# Antibody contacts with the helix and strand of a bacterial glutaredoxin

A helical glutamate, ringed by light-chain side chains, was the most distinctive residue of this site on a glutaredoxin family protein from Gammaproteobacteria. The binder was an antibody Fv. All structures and binding effects described here were computed, and none was measured.

Target sequence: MLPESHDRSRICVYTRPGCHLCELLIDELLPLIRGRLDLEVLNIDTRPDWTEKYGMRIPVVEYAGQTLCQYHLDAAAIRSVLRNLPGSQARRNVYTSPRL

Starting Fv: VH: DVQLQESGPSLVKPSQTLSLTCSVTGDSITKYRWSWIRKFPGNRLEYMGFVSPSGSTYYNPSLKSRISITRDTSKNQYYLDLNSVTTEDTATYYCANPGGPYWGQGTLVTVSA VL: DIVLTQSPATLSVTPGNSVSLSCRASQSVLNLLHWYQQKSHESPRLLIKYANQLESGIPSRFSGSGSGTDFTLSINSVETEDFGMYFCQQRIELPSTFGGGTKLEIK

A model of the two together, with the target as the first chain:
């Protein structure tokens, strides 16, 4: 399996099975990034190095190798990333699906 | 560990309001989203809505504003009110933390005259 | 709403054999697809989150795969306690939706 590249179209959340705070954070994150970034949910227990690095910190949100927030969602940090996306132009992101 | 328990009437007449309580023990209801989900005869599951940690709510548009979800944080309870019920609302109602392991046992509510 | 189509509706299997259950989404749900088991007179039991993450306490004979629109729940060497209903759920959009279920029954 290829290691994650510095793909700027992807945002990662490090989680563990049974983490209910992780579920809340993901639910809050999705409407902010939908149509803008692809979410990758990672299980830290599949790799010993992730378990060691993240095991006391989950949920952890990373973008392009940088921690944006942990434990609770930081919406301002997420919006800052979205503003700086390559090719960010007048998109219809404020007029997305009303399914939220 | 977290436990959820539904309570309320098992029989409701058409046009009345179906009212259910979910009692949560083992953790504070202010930490997570708490949902109502129902299972119709024939095994169809429908996500009805949730109350968030902030107290804000989401309701499935299919319920056409007949639904209200509220909570009482001092009792660690949250509630379902479904107005103007018909026989089509006969289902088993679950309180749940969706995406988590915590589901109530479910309560069958029959709507009939 | 995102429609999840599960197939087959009923799957008959002799204990000890392996099976695969399909869930197909009407549009991409990325990997935000969960699997539940529900036995008669019980609440749904979460088996797998995010397409392939096995929940704590779930036997390792259960596994999940897929992304986007096509997902599979696999049970290696079915045991008698595995018979019941299986549902998939998407959580990428509100309202969250469920598949119609697959009944796993003894052959």
């Amino acid at each position: 399996m290829l290691p994650e590249s510095h793909d700027r179209s992807r945002i990662c959340v490090y989680t563990r099975p049974g983490c209910h705070l992780c579920e809340l954070l993901i639910d809050e994150l999705l409407p902010l990034i939908r149509g803008r970034l692809d979410l990758e949910v990672l299980n830290i227990d599949t790799r010993p190095d992730w378990t060691e690095k993240y095991g006391m910190r989950i949920p952890v949100v990373e973008y392009a190798g940088q921690t944006l927030c942990q434990y609770h969602l930081d919406a301002a940090a997420i919006r800052s990333v979205l503003r700086n996306l390559p090719g960010s132009q007048a998109r219809r992101n404020v007029y997305t699906s009303p399914r939220l | 560990d977290v436990q959820l328990q539904e309570s309320g009437p098992s029989l409701v007449k058409p046009s009345q309001t179906l009212s259910l309580t979910c009692s949560v023990t083992g953790d504070s209801i202010t930490k997570y989203r708490w949902s109502w989900i129902r299972k119709f005869p024939g095994n169809r599951l429908e996500y009805m809505g949730f109350v968030s940690p902030s107290g804000s709510t989401y309701y499935n548009p299919s319920l056409k504003s007949r639904i209200s979800i509220t909570r009482d944080t001092s009792k660690n309870q949250y509630y379902l009110d479904l107005n103007s019920v018909t026989t089509e609302d006969t289902a088993t109602y679950y309180c749940a933390n969706p995406g988590g392991p915590y589901w109530g046992q479910g309560t069958l509510v029959t709507v009939s005259a | 709403d995102i429609v999840l189509t599960q197939s087959p509706a009923t799957l008959s299997v002799t204990p000890g054999n392996s099976v695969s259950l399909s869930c197909r989404a009407s549009q991409s749900v990325l990997n935000l697809l969960h699997w539940y088991q529900q036995k008669s007179h019980e609440s749904p039991r979460l088996l797998i989150k995010y397409a392939n993450q096995l929940e704590s306490g779930i036997p390792s004979r259960f596994s999940g795969s897929g992304s986007g629109t096509d997902f599979t729940l696999s049970i290696n060497s079915v045991e008698t306690e595995d018979f019941g209903m299986y549902f998939c759920q998407q959580r990428i959009e509100l309202p969250s939706t469920f598949g119609g279920g697959t009944k796993l029954e003894i052959k």

Numbering is sequential along each chain and follows no antibody scheme. Binder residues are marked HC (heavy chain) or LC (light chain), and unmarked residues belong to the target.

The site comprised a helix bearing His20, Glu23, Asp27 and Leu30, a loop with Arg34, and a strand from Asp38 to Asn43. The glutamate, Glu23, formed salt bridges with LC Lys49 and LC Arg91 and a hydrogen bond with LC Tyr50. Each trial was compared with the current lead, initially the starting Fv.

## The acidic helix and its surroundings

Trial 1 combined LC N31G + R91K + E93D + L94F. LC Arg91 had formed salt bridges with Glu23 and Asp27, and LC Glu93 with Arg34. LC Asn31 had grazed Leu39 and Val41, while LC Leu94 had no steady contact. The set was predicted to destabilize the complex severely, and no reliable pose emerged. Both charges were preserved, so altered reach may have mattered, but the mutations could not be judged separately.

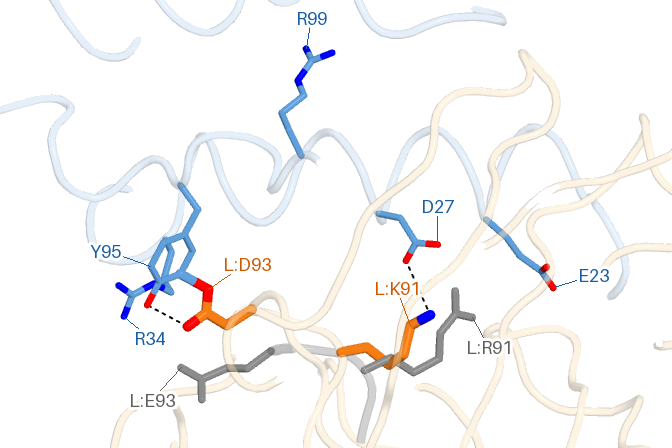
LC R91K + E93D near Glu23, Asp27 and Arg34, with old side chains in gray, new ones in orange and target residues in blue. These views use one predicted model apiece and draw its polar contacts as dashes; the text counts only contacts that most of the models share.

Trial 2 introduced HC R33I + P53M and LC Y50G + P95R. HC Arg33 had paired with Asp27, and HC Pro53 had rested on Leu24. LC Tyr50 had bonded to Glu23 and lain against Ile26 and Val41, whereas LC Pro95 had no stable partner. The modelled interaction became much weaker, and the Fv could not be placed with confidence. Removing a positive charge and an aromatic ring together was a plausible cause.

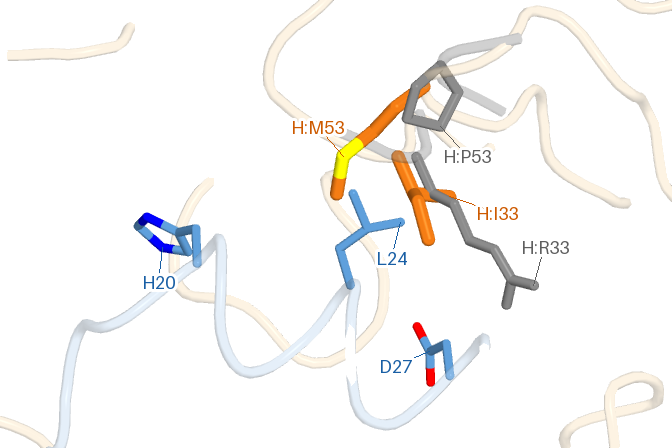
HC R33I + P53M, overlaid on the earlier pose, with His20, Leu24 and Asp27.

In trial 3, LC L30Y replaced a leucine that only brushed Asp38 and Leu39. The variant was expected to be a weaker binder. Its pose was uncertain, though the bulky ring may have been hard to accommodate beside the strand.

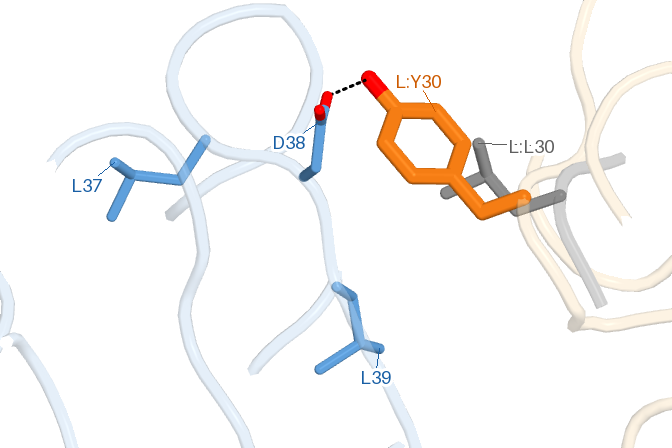
LC L30Y beside Leu37, Asp38 and Leu39.

Trial 4 tested LC N31L + Q53L + R91H + E93Q. Besides the lightly touching LC Asn31 and the salt-bridging LC Arg91 and LC Glu93, it changed LC Gln53, which had bonded to the Val41 backbone and contacted Asn43. A large destabilization was predicted, with no dependable pose. Glutamine is neutral and histidine mostly so, which suggested lost charge pairing as one contributor.

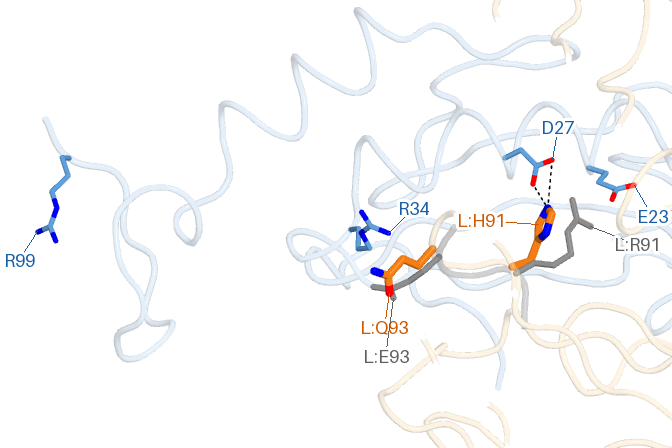
LC R91H + E93Q with Glu23, Asp27 and Arg34.

## The light-chain loops and the interface rim

Trial 5 made LC I92E, at an isoleucine in marginal contact with Leu30 and Arg34. The modelled interaction weakened, and no convincing pose was found. A glutamate might have paired with Arg34, but it may instead have been a poor neighbour for the nonpolar Leu30.

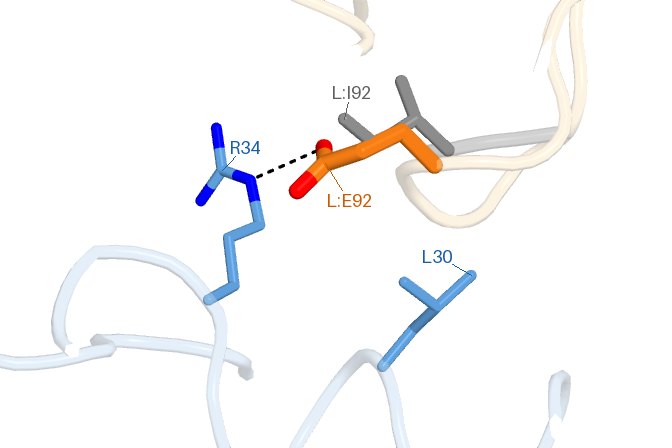
LC I92E near the target's Leu30 and Arg34.

Trial 6 joined HC Y102P to LC L32F + Q53R + L94P. HC Tyr102 had lain against His20, LC Leu32 against Leu30 and Leu39, and LC Gln53 along the strand. LC Leu94 had made no lasting contact. This variant was expected to bind far more weakly and had no settled pose. The prolines could have distorted their loops, or the larger side chains could have crowded the strand.

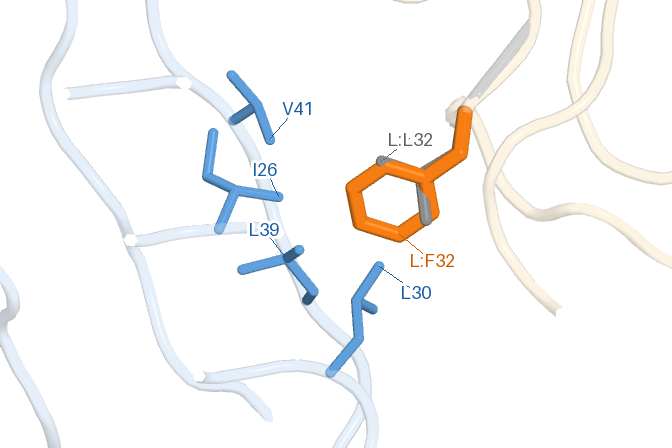
LC L32F, overlaid on the earlier pose, with Ile26, Leu30, Leu39 and Val41.

Trial 7 comprised HC Y58N + G99K + Y102F and LC Q53D. HC Tyr58 had no steady partner, HC Gly99 had skimmed Glu23, HC Tyr102 had met His20, and LC Gln53 had reached Val41 and Asn43. The combination was predicted to destabilize the complex greatly. Without a trustworthy pose the cause remained open, although a lysine may not have fitted where glycine had been.

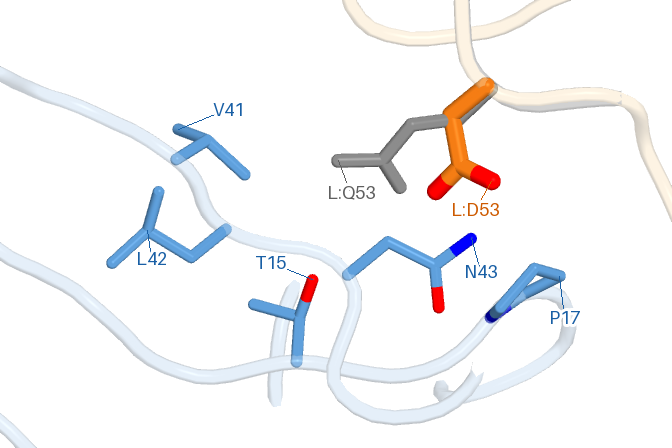
LC Q53D, overlaid on the earlier pose, with Pro17, Val41 and Asn43.

In trial 8, LC P95V altered a CDR-L3 proline with no consistent target contact. Weaker binding was predicted, and the pose was unresolved. Contacts did not explain this, but the proline may have shaped the loop carrying LC Arg91 and LC Glu93.

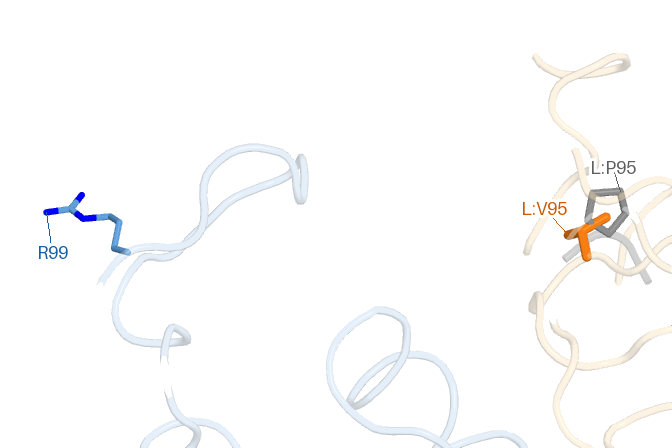
LC P95V with the target's Arg99.

## Aromatic contacts and the strand edge

Trial 9 brought together HC Y58L + G99Q and LC Y50P + L94T. Of the original residues, only LC Tyr50 had been firmly engaged, with Glu23, Ile26 and Val41, while HC Gly99 had grazed Glu23. The modelled interaction weakened sharply, leaving no reliable pose. Loss of LC Tyr50 was a likely factor, though it was not isolated here.

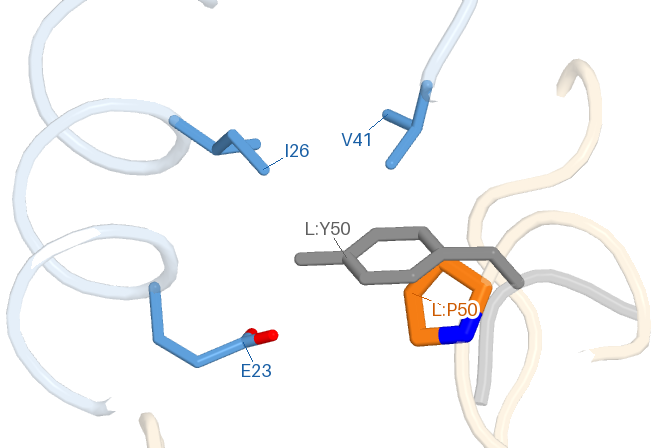
LC Y50P, overlaid on the earlier pose, with Glu23, Ile26 and Val41.

Trial 10 placed LC L30D at the leucine that brushed Asp38 and Leu39. The mutation was predicted to stabilize the complex, and the variant became the current lead. LC Asp30 packed against both residues and hydrogen-bonded to the Leu39 backbone. LC Ser28 also gained a backbone hydrogen bond to Arg34, and LC Ile92 settled against that arginine. A short hydrogen-bond acceptor apparently suited the strand edge well enough to offset the like charge of nearby Asp38.

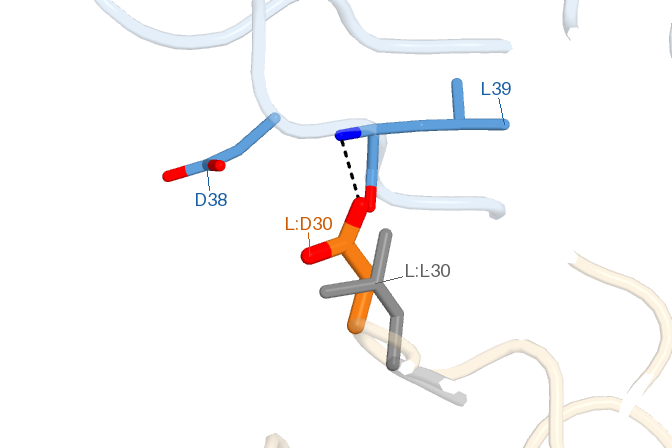
LC L30D beside Asp38 and Leu39.

In trial 11, HC Y32N replaced a tyrosine that lay against His20. Predicted binding was essentially unchanged, and the mutation was not kept. The asparagine only skimmed His20 and Leu24, suggesting that the ring had contributed little.

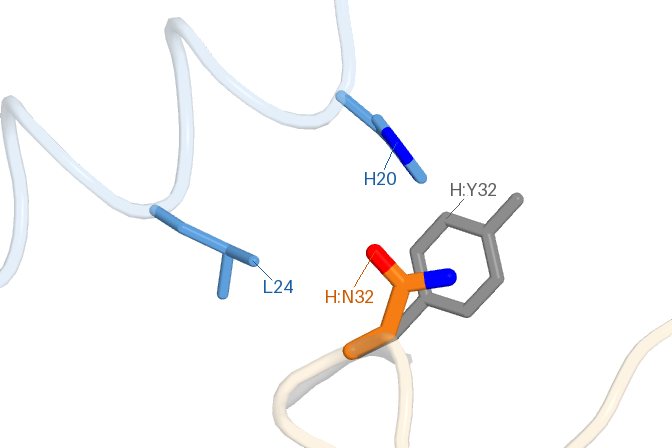
HC Y32N near His20 and Leu24.

Trial 12 examined LC Y50L alone, changing the tyrosine that bonded to Glu23 and covered Ile26 and Val41. The variant was expected to be a much weaker binder and could not be confidently positioned. Leucine is hydrophobic but has neither a flat ring nor a hydroxyl. A need for those features would also fit the earlier sets containing glycine or proline here.

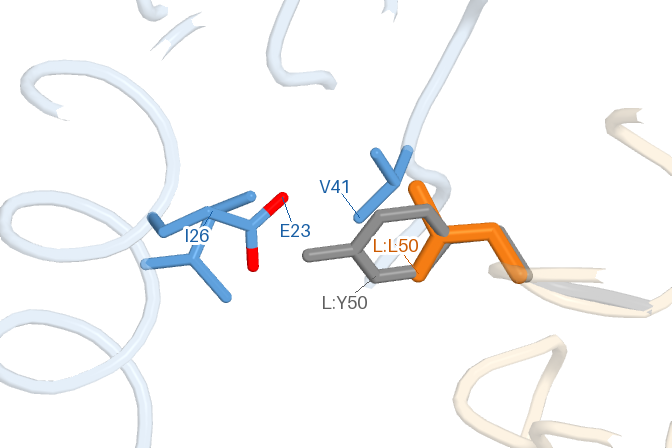
LC Y50L, overlaid on the earlier pose, with Glu23, Ile26 and Val41.

Trial 13 made LC D30M, exchanging the aspartate that sat near Asp38 and bonded to the Leu39 backbone. The modelled interaction grew weaker. Methionine still touched both residues, and LC Glu93 gained packing against Arg34, but the bond to Leu39 disappeared. So did the hydrogen bonds from LC Ser28 to Arg34 and from LC Asn31 to the Val41 backbone. Since aspartate had outperformed leucine, tyrosine and methionine, anchoring the loop seemed more valuable than hydrophobic bulk.

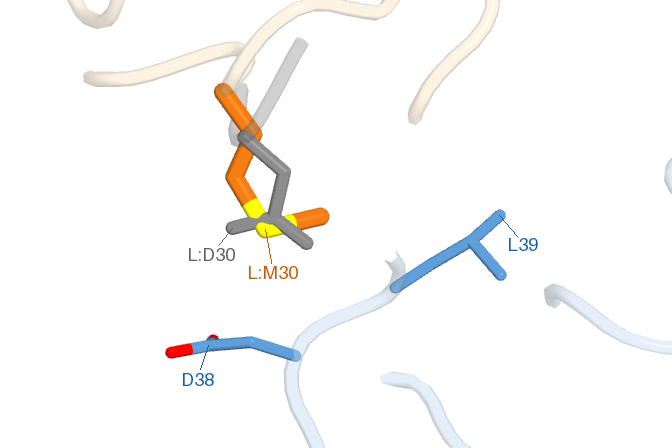
LC D30M beside Asp38 and Leu39.

## The ends of the site and its polar contacts

In trial 14, LC Q53M changed a glutamine that, in the current lead, only packed against Asn43. A large stabilization was predicted, and the mutation was carried forward. Methionine retained the Asn43 contact and also reached Pro17, probably because its flexible, nonpolar chain could cover the proline ring. Leucine, arginine and aspartate had appeared here only among other mutations, so their own effects remained unknown.

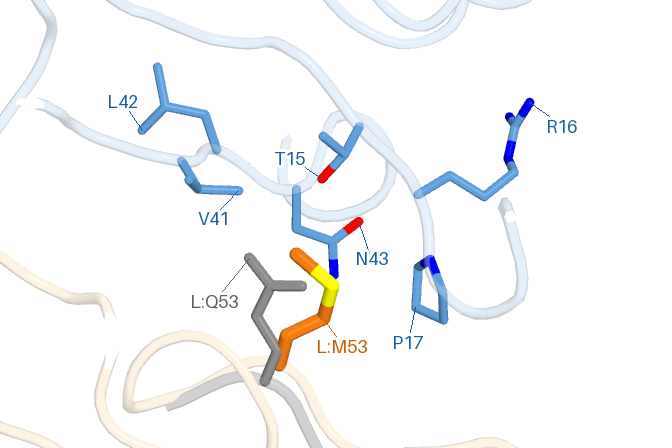
LC Q53M with Pro17, Val41 and Asn43.

Trial 15 combined HC Y32Q + S52N + P98G with LC L32I. HC Tyr32 had contacted His20, and LC Leu32 had contacted Leu30 and Leu39. Neither HC Ser52 nor HC Pro98 had a steady partner. The modelled interaction strengthened, and the whole set entered the current lead. HC Gln32 both packed against His20 and hydrogen-bonded to it, while the other new HC residues made no lasting contact. LC Ile32 retained only Leu39, against which LC Asp30 no longer packed. Glutamine's longer reach than asparagine may have helped, but no single mutation could be credited.

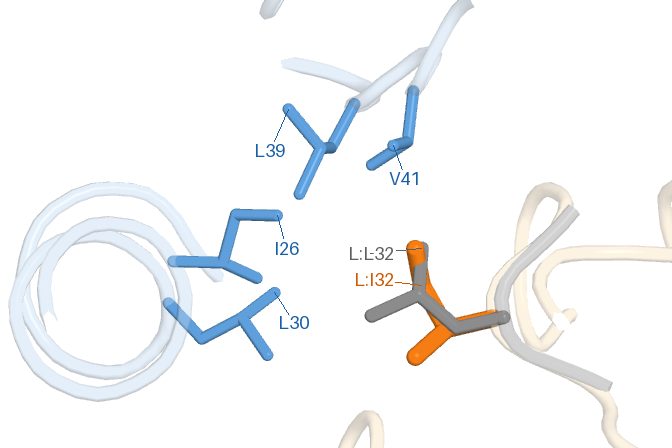
LC L32I with Ile26, Leu30, Leu39 and Val41.

Trial 16 tested LC N31K + L54G + R91P + I92V. LC Asn31 had contacted Glu40 and bonded to the Val41 backbone, and LC Leu54 had grazed Pro17. LC Arg91 had paired with Asp27, and LC Ile92 had rested on Arg34. The variant was expected to bind far more weakly and was set aside. LC Gly54 and LC Val92 kept similar contacts, but LC Lys31 had no steady partner and LC Pro91 merely brushed Leu30. LC Asp30 also lost its bond to Leu39. The missing polar contacts probably outweighed new packing between LC Ile32 and Leu30.

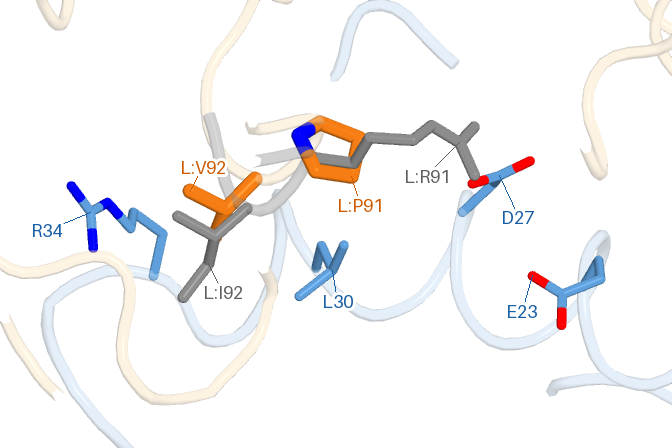
LC R91P + I92V with Glu23, Asp27, Leu30 and Arg34.

In trial 17, HC R33Y replaced the arginine that packed against Asp27 and formed a salt bridge with it. The mutation was predicted to destabilize the complex markedly. Tyrosine still lay against Asp27, and LC Ile32 gained contact with Leu30, but the salt bridge was gone. The positive charge therefore appeared to be what mattered, consistent with the earlier set containing isoleucine here.

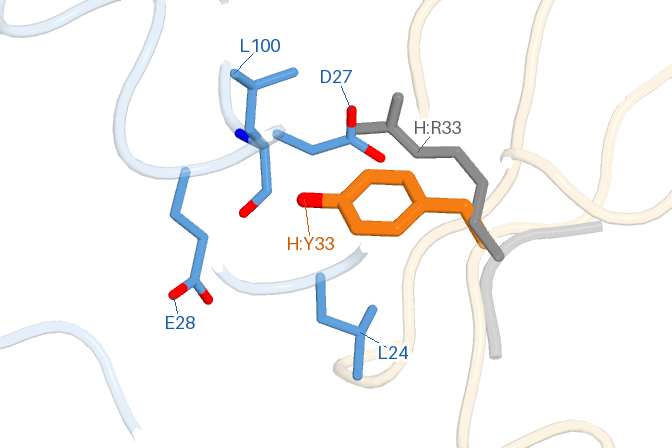
HC R33Y near Leu24, Asp27 and Glu28.

Trial 18 made LC N31I, at the asparagine that contacted Glu40 and bonded to the Val41 backbone. The modelled interaction became much weaker. Isoleucine packed against Glu40 and Val41 but could not form the hydrogen bond. LC Asp30 lost its packing on Asp38, and LC Ile32 shifted from Leu39 to Leu30. The small amide probably held CDR-L1 in register with the strand, which would also fit the sets containing glycine, leucine or lysine here.

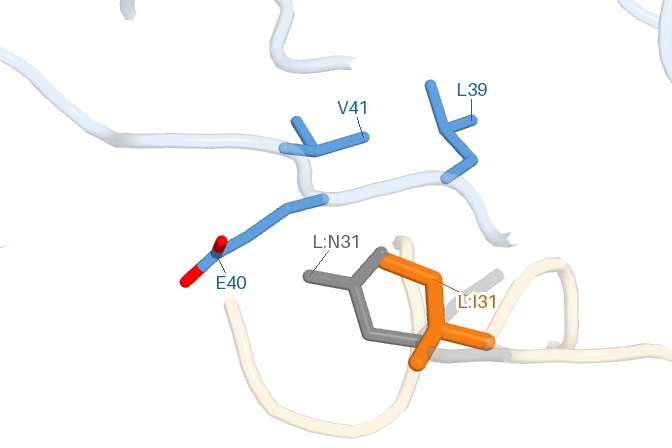
LC N31I beside Leu39, Glu40 and Val41.

## The resulting interface

The best design was that of trial 15, carrying HC Y32Q + S52N + P98G and LC L30D + L32I + Q53M. It had a confidently modelled interface and was expected to be a far stronger binder than the starting Fv.

Final Fv: VH: DVQLQESGPSLVKPSQTLSLTCSVTGDSITKQRWSWIRKFPGNRLEYMGFVNPSGSTYYNPSLKSRISITRDTSKNQYYLDLNSVTTEDTATYYCANGGGPYWGQGTLVTVSA VL: DIVLTQSPATLSVTPGNSVSLSCRASQSVDNILHWYQQKSHESPRLLIKYANMLESGIPSRFSGSGSGTDFTLSINSVETEDFGMYFCQQRIELPSTFGGGTKLEIK

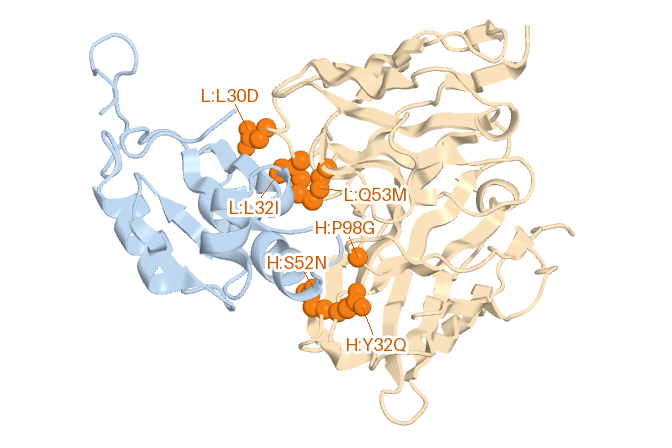
The final complex, with the target in pale blue, the binder in pale orange and side chains that differ from the start as orange spheres.

On the acidic helix, the predictions favored a positive charge at HC 33 for Asp27, and tyrosine at LC 50 to bond with Glu23 and cover Ile26 and Val41. LC Lys49, LC Arg91 and LC Glu93 supplied further salt bridges to Glu23, Asp27 and Arg34, respectively, although none was tested alone.

Along the strand, they favored short polar side chains that bond to the backbone: aspartate at LC 30 and asparagine at LC 31. Methionine was favored at LC 53, where it spanned Pro17 and Asn43. His20 did not appear to need an aromatic partner at HC 32.

The predictions argued against trading the salt bridge at HC 33, or the hydrogen bonds at LC 30, 31 and 50, for packing alone. They also disfavored glutamate at LC 92 and valine in place of LC Pro95. Every set that replaced LC Tyr50 or LC Arg91 was predicted to bind far more weakly, so both are best retained.